The target is Centrin-1, with the sequence: MHSRKGASSLPRGRGAGKKTELTEEQRQEIKEAFDLFDTDGSGCIDAKELKVAMRALGFEPKKEEIRKMIADVDKDGTGSVDFQEFLSLMTVKMAERDPREEILKAFRLFDDDETGKISFKNLKRVSKELGENLTDEELQEMIDEADRDGDGEINEEEFIRIMRKTNLF

The starting design is a 64-residue minibinder: PPPLRTPAARRARLTYLFVEAYVKGYGSRGIRRFGREEGLTPEQTRRAIRLSRRKTFRRFGLPQ

Modelled complex:
Amino acid sequence: MHSRKGASSLPRGRGAGKKTELTEEQRQEIKEAFDLFDTDGSGCIDAKELKVAMRALGFEPKKEEIRKMIADVDKDGTGSVDFQEFLSLMTVKMAERDPREEILKAFRLFDDDETGKISFKNLKRVSKELGENLTDEELQEMIDEADRDGDGEINEEEFIRIMRKTNLF
Amino acid sequence: PPPLRTPAARRARLTYLFVEAYVKGYGSRGIRRFGREEGLTPEQTRRAIRLSRRKTFRRFGLPQ
């Protein structure tokens, strides 16, 4: 058995080791999600609570995914997980997260006519839904700022470039 | 009042709109629907929404 860092032939890269560890901020978010549903202070949450806690953390687990997660950690068949098991599961889920795909979920909320681009009409609709008081001139200026290829709309790459200012990693 | 006179201000406002749309589209609305389907209390639903919003704004580098 090769127990010495068997998966550790990975290339030496600054980001490789950090992708498998949680920041303190992420750990606190996971704890907050768990505590939100551990209402009796038992230190455990059930499958229903696990699903809701995951949705609060921004995941959309399927029923089969939840069953699998609990089965992997629930050795005594209680149908529940404690905090350390929850933390372990969420650490894996966060490492699996694709930051590009998360950004594109927002893109698709704007591109509801599925043209592959955010039009002035799309931006205006969403702005109204959010209750923003933006004039047509202001909306157009925002598109112009994002529109690098000059077609008057915002494509996926332009959207991602704007959103990369965030700490998605 | 948010002046949109500089390129940086326009980018910040656009970023804000994108993140807010994401929070409402996948955070608040989804959690409310799920809470009704799963029988969450209104308080549980509100707390989950607050957590989702705080996490999302922090992840995109925006002040709460």
């Amino acid at each position: 058995m090769h127990s010495r860092k068997g998966a550790s032939s990975l290339p030496r890269g600054r980001g490789a080791g950090k992708k498998t560890e949680l920041t303190e901020e992420q750990r606190q978010e996971i704890k907050e999600a768990f505590d939100l549903f551990d209402t009796d202070g038992s230190g455990c949450i059930d499958a229903k609570e696990l699903k809701v806690a995951m949705r609060a953390l921004g995941f959309e687990p399927k029923k089969e995914e939840i069953r699998k997660m609990i089965a992997d950690v629930d050795k005594d068949g209680t149908g529940s997980v404690d905090f350390q098991e929850f933390l372990s599961l969420m650490t894996v889920k966060m490492a699996e997260r694709d930051p590009r795909e998360e950004i594109l979920k927002a893109f698709r909320l704007f591109d509801d006519d599925e043209t592959g681009k955010i039009s002035f009409k799309n931006l205006k609709r969403v702005s109204k839904e959010l209750g923003e008081n933006l004039t047509d001139e202001e909306l157009q200026e925002m598109i112009d700022e994002a529109d690098r290829d000059g077609d008057g709309e915002i494509n996926e790459e332009e959207f991602i470039r704007i959103m990369r200012k965030t700490n998605l990693f | 009042p948010p002046p949109l006179r500089t390129p940086a201000a326009r980018r910040a406002r656009l970023t804000y709109l994108f993140v807010e749309a994401y929070v409402k589209g996948y955070g608040s609305r989804g959690i409310r629907r799920f809470g009704r389907e799963e029988g969450l209390t209104p308080e549980q639903t509100r707390r989950a929404i607050r957590l989702s919003r705080r996490k999302t704004f922090r992840r995109f580098g925006l002040p709460q």

All structures and binding changes described here are a computational model's predictions, not experimental observations.

The first candidate changes R to K at position 11, in the binder's first helix, and is predicted to be neutral. The positive charge is preserved, and neither version can be placed reliably on the target. The starting design remains the parent, the best design so far.

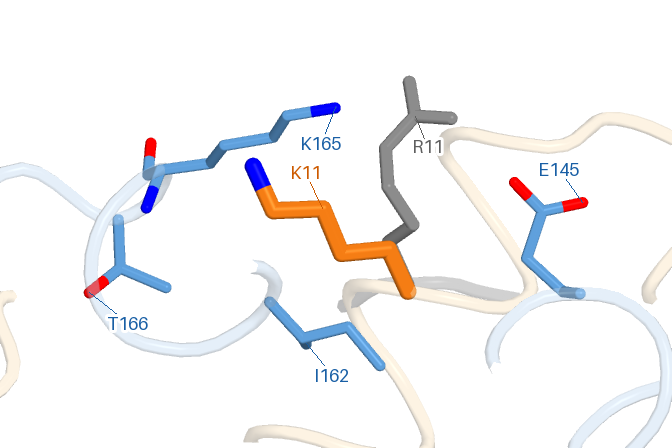
R to K at position 11, with the old side chain gray, the new one orange and target residues E145, I162, K165 and T166 blue. The close-ups each come from a single predicted structure, whose polar contacts are dashed; only those that persist from model to model count as bonds in the text.

Combining R to E at position 11 with K to Y at position 24 also leaves predicted affinity about the same. Reversing one charge and removing another still yields no dependable pose, so neither replacement is kept.

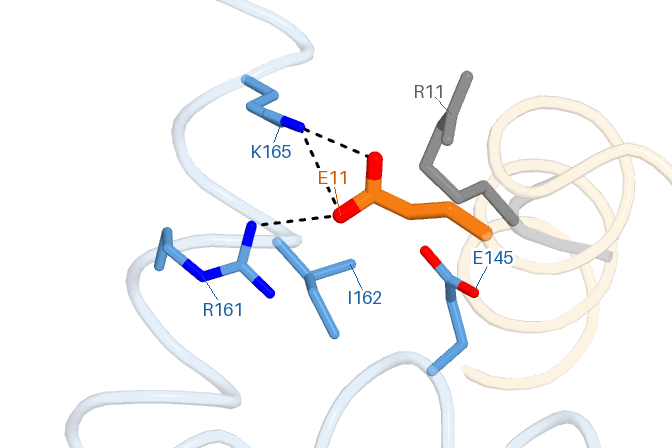
R to E at position 11, with target E145, R161, I162 and K165.

F to L at position 34, in the first helix, is predicted to be beneficial. The binder now takes a defined pose, with its L34 against target V52, K51 and R55. Lysine and arginine have hydrocarbon stems, and leucine may fit among these more easily than a rigid ring. This candidate becomes the parent.

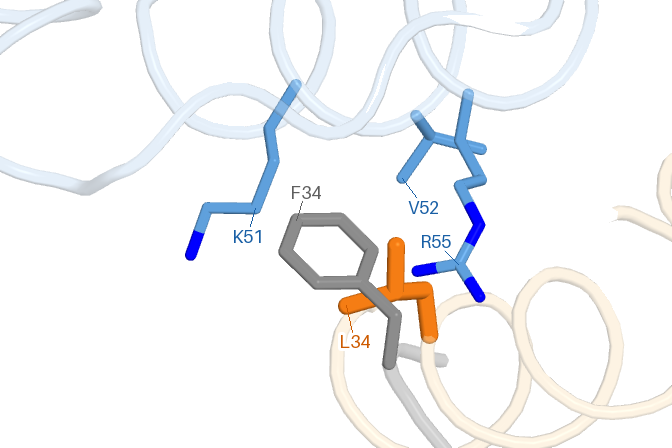
F to L at position 34, with target K51, V52 and R55.

L to N at position 4, in a binder loop, is predicted to be tolerated. Leucine touches target E138 and M142, whereas asparagine finds no lasting partner, and binder L17 loses contact with target F110 and L130. These contacts appear dispensable here. The parent is unchanged.

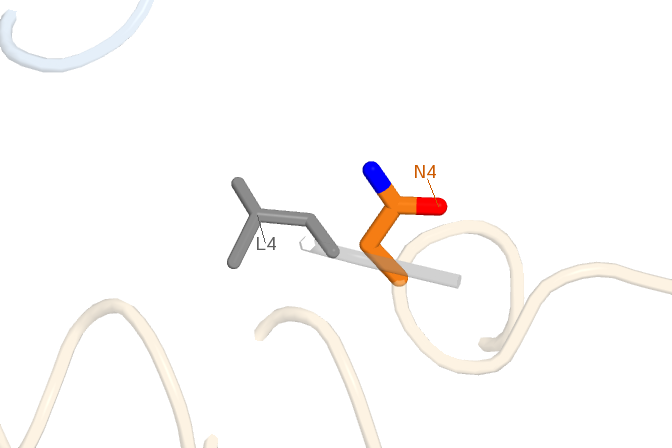
L to N at position 4, with the old binder laid onto the new pose and no target residue close enough to draw.

Pairing L to F at position 4 with F to I at position 60 is expected to hurt. In the parent, binder L4 meets target E138 and M142, and F60, in the binder's second helix, meets target M163. The candidate has no reliable pose and is dropped. Either replacement could be responsible.

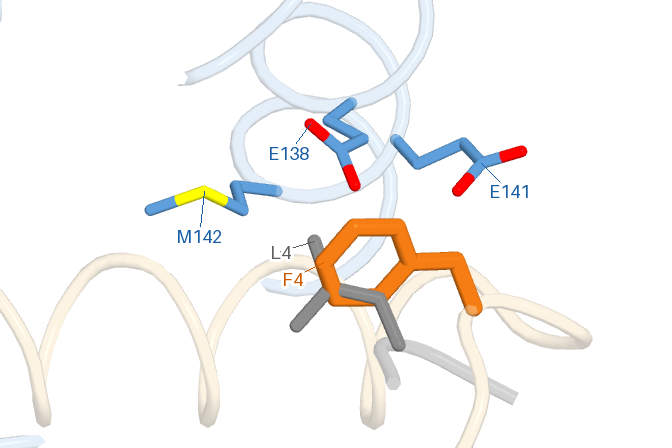
L to F at position 4, laid onto the parent's pose, with target E138, E141 and M142.

With K to V at position 55, in the second helix, predicted affinity increases greatly. Both side chains lie against target E29 and L57, so the contacts alone do not explain the gain. Compact, nonpolar valine may suit the target leucine better and avoid the cost of partly burying a charge. This candidate is the new parent.

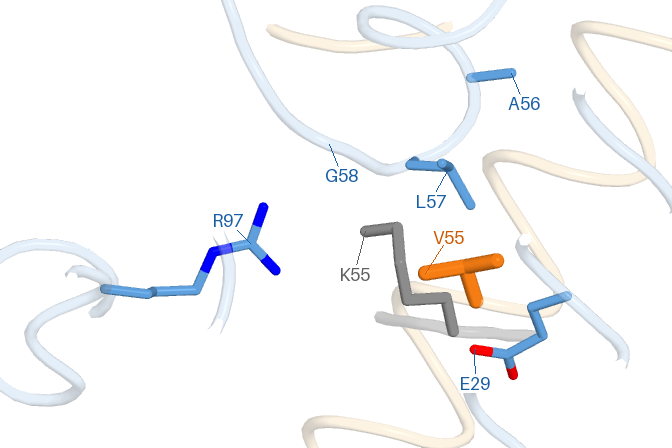
K to V at position 55, with target E29, A56, L57, G58 and R97.

A candidate with E to W at position 38 and A to V at position 48 is expected to be a weaker binder. Tryptophan extends the glutamate's contact with target K48 to K51 and V52. Valine presses against target L36, V52 and A56, which alanine only grazes, and reaches F37. Binder Y22 and Y26 gain hydrogen bonds to target K105, but binder L40 loses target V52. The larger side chains may crowd this patch, and both are discarded.

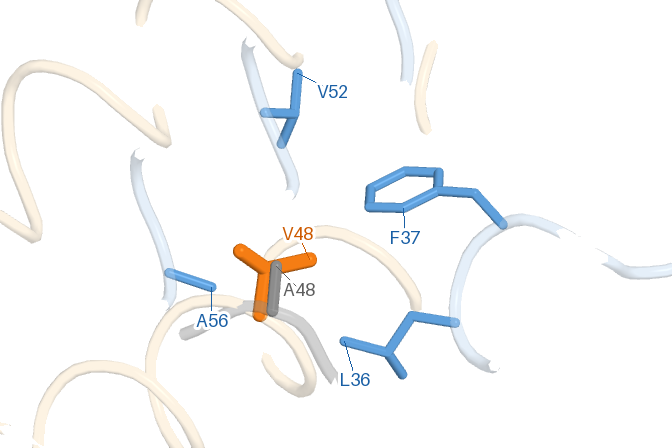
A to V at position 48, with target L36, F37, V52 and A56.

R to M at position 13 with E to Q at position 38, both in the first helix, is predicted to be neutral. Methionine keeps the arginine's contact with target M142 and adds E132 and L134. Glutamine stays against target K48 and forms a hydrogen bond to its backbone. The added contacts bring no net advantage, and the parent stands.

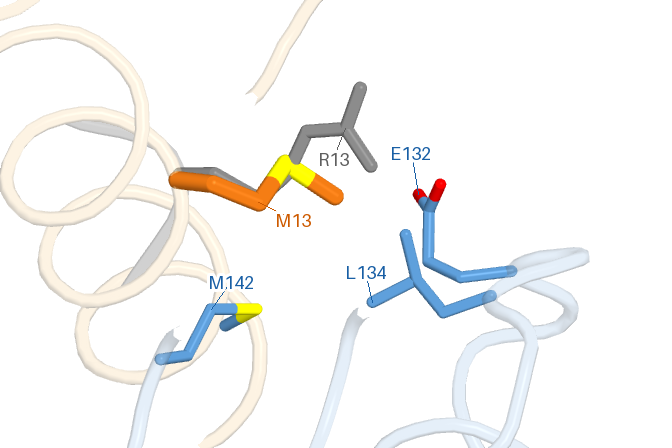
R to M at position 13, with target E132, L134 and M142.

E to R at position 20, in the first helix, leaves predicted affinity essentially unchanged. Arginine still touches target L130 and adds a hydrogen bond to its backbone. Both it and binder R13 form salt bridges with target E132, while binder L14 loses target L123. The polar gains may only repay the cost of displacing water. The replacement is not kept.

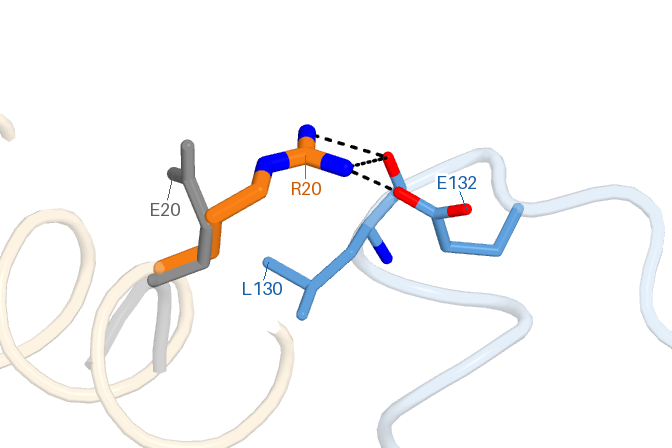
E to R at position 20, with target L130 and E132.

P to R at position 7 with L to A at position 17 is predicted to be deleterious. Arginine forms a salt bridge with target E145, which proline hardly reaches. Alanine gives up the leucine's contacts with target E132 and M142 and only brushes F110 and L130. Binder R10 and Y26 also lose target E145 and L109, respectively. Lost nonpolar bulk is a plausible cause, though it is not tested alone. The parent is retained.

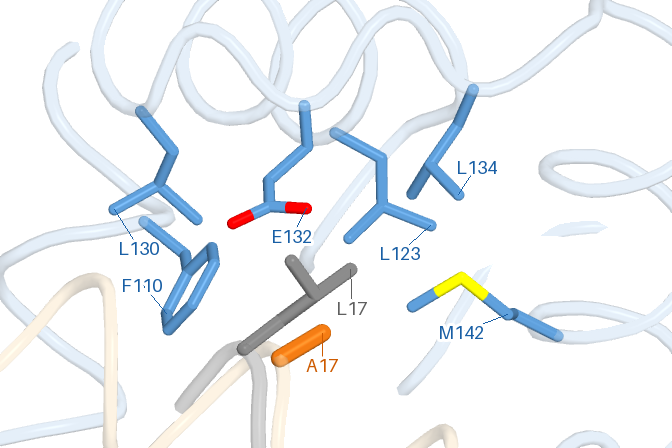
L to A at position 17, with target F110, L123, L130, E132, L134 and M142.

T to E at position 15 with S to N at position 52 is expected to help. In the first helix, glutamate trades target M163 for I162 and stays against T166 without the threonine's hydrogen bond. In the second, asparagine keeps the serine's contact with target A56 and adds hydrogen bonds to the backbone of R55 and A56, plausibly through its longer reach. Binder R13 gains target L134, and binder Y26 bonds to the backbone of target K105. Neither replacement can be credited alone, and both pass into the new parent.

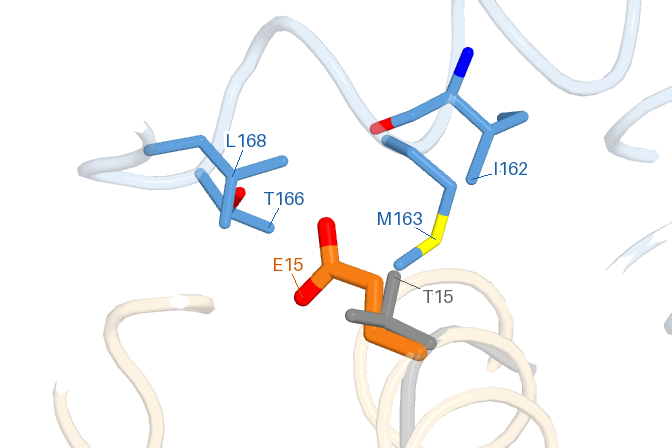
T to E at position 15, with target I162, M163, T166 and L168.

With E to Y at position 20, predicted affinity decreases. Either side chain rests on target L130, and binder R58 gains contact with target E29, so the contacts do not explain the loss. The parent keeps its glutamate.

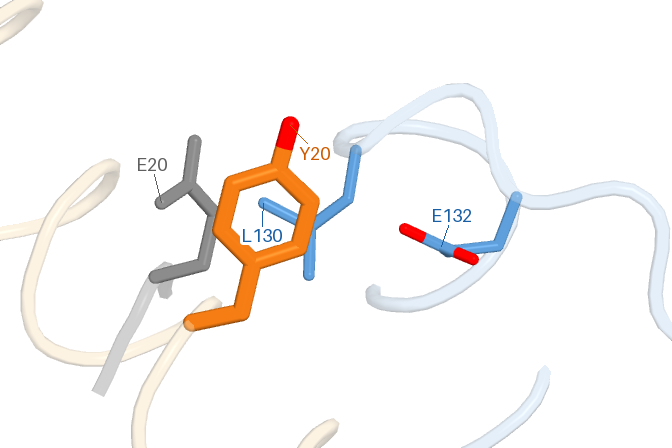
E to Y at position 20, with target L130 and E132.

A to R at position 21, in the first helix, is predicted to be tolerated. Alanine touches only target F110, while arginine also reaches L109 and V126 and pairs with E129. Binder R58 again meets target E29. However, the new charge lies near target R125, and hydrogen bonds from binder N52 to target A56 and from the binder's F60 backbone to target T166 disappear. Gains and losses may cancel, and the parent stays.

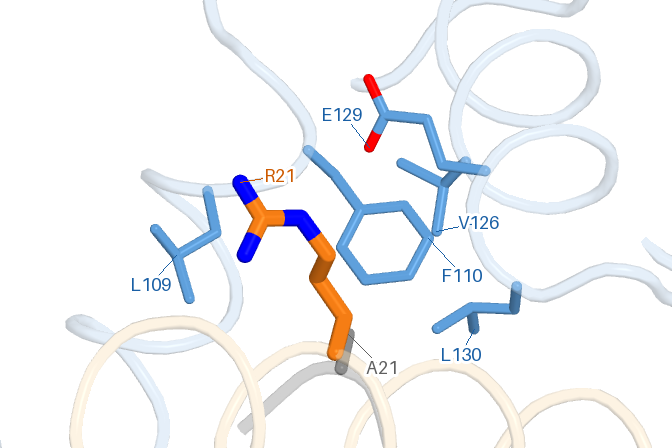
A to R at position 21, with target L109, F110, V126, E129 and L130.

E to D at position 20 is predicted to be neutral. The shorter acid leaves target L130 and sits near the like charge of E132, while binder A21 picks up target L130 and binder R58 meets target E29. Since either charge is accepted here, the tyrosine's penalty may reflect its bulky ring. Aspartate is not carried forward.

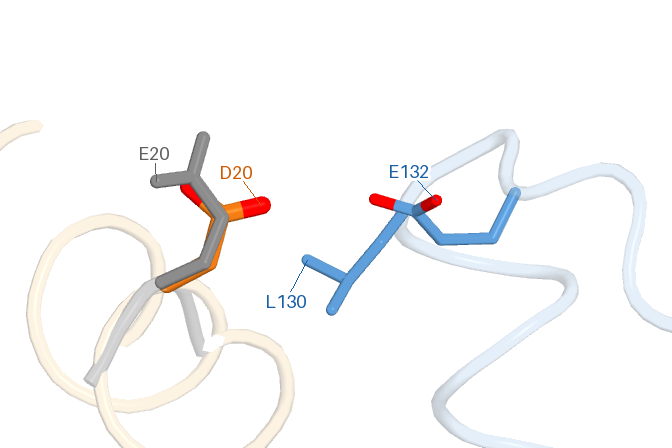
E to D at position 20, with target L130 and E132.

F to V at position 60 is predicted to be severely damaging. Phenylalanine lies against target M163 and L168, with a backbone hydrogen bond to T166. Valine touches T166 and L168 but loses M163 and that bond, and binder V55 separates from target L57. New contacts from binder E15, F18 and Y22 to target K165, I162 and F169, respectively, do not compensate. The site probably needs a large ring, which would also fit the earlier isoleucine result. The parent keeps F60.

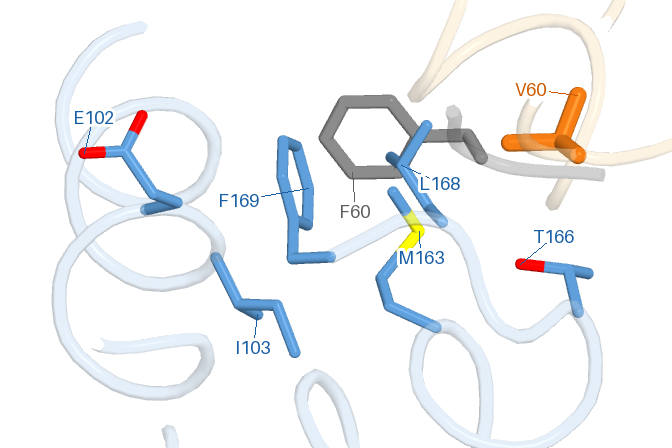
F to V at position 60, with target E102, I103, M163, T166, L168 and F169.

R to I at position 13 is expected neither to help nor to hurt. Isoleucine retains target M142 but not L134. Binder R58 gains target E29, and binder N52 loses its hydrogen bond to target A56. As with methionine, a positive charge seems unnecessary here. The parent is unchanged.

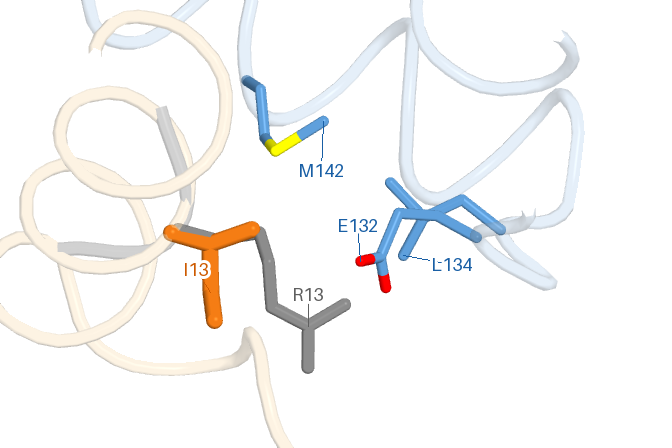
R to I at position 13, with target E132, L134 and M142.

E to A at position 15 with A to I at position 21 is predicted to be neutral. Alanine keeps target T166 and exchanges I162 for M163, while isoleucine adds target L109, V126 and L130 to F110. Binder F18 shifts from target F110 to I103 and A106, and binder R11 meets target K165. Binder K24 loses target L130, and binder N52 loses its bond to target A56. The interface appears to rearrange without net benefit, so the candidate is set aside.

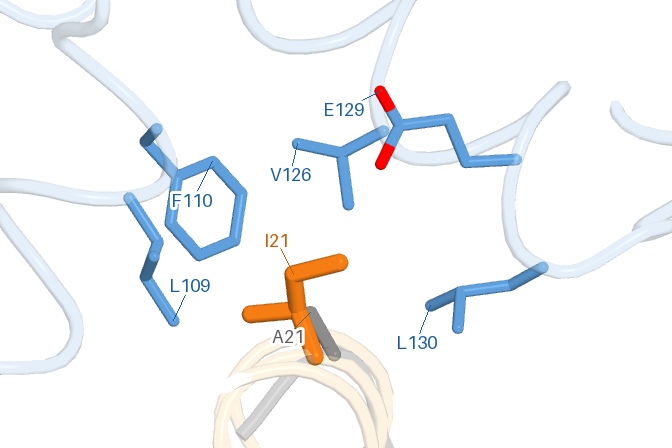
A to I at position 21, with target L109, F110, V126, E129 and L130.

The best design overall carries T to E at position 15, F to L at position 34, S to N at position 52 and K to V at position 55. Its interface is modelled with confidence, and it is expected to be a far stronger binder than the starting design.

Its sequence is: PPPLRTPAARRARLEYLFVEAYVKGYGSRGIRRLGREEGLTPEQTRRAIRLNRRVTFRRFGLPQ

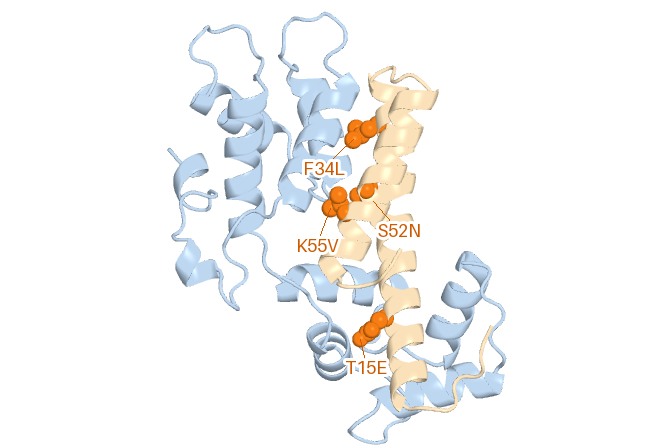
The final complex, with the target pale blue, the binder pale orange and side chains that differ from the start as orange spheres.

Against Centrin-1, the predictions favor well-fitted nonpolar side chains on both binder helices. The clearest cases are leucine at 34 against target K51, V52 and R55, valine at 55 beside target L57, and phenylalanine at 60 against target M163 and L168. Leucine at 17, beside target M142, and the combination of glutamate at 15 with a backbone-bonding asparagine at 52 are supported only by paired replacements. The modelled interface also includes nonpolar contacts from binder L14, F18 and L51 and salt bridges from binder R10, R54, R58 and R59 to target glutamates, though none of these positions is varied.

Binder positions 13, 20 and 21 accept several side chains, but extra contacts or salt bridges there bring no predicted gain. The predictions argue against shrinking position 60 or placing tyrosine at 20 and, less certainly, against trimming position 17 or adding bulk at 38 and 48 together.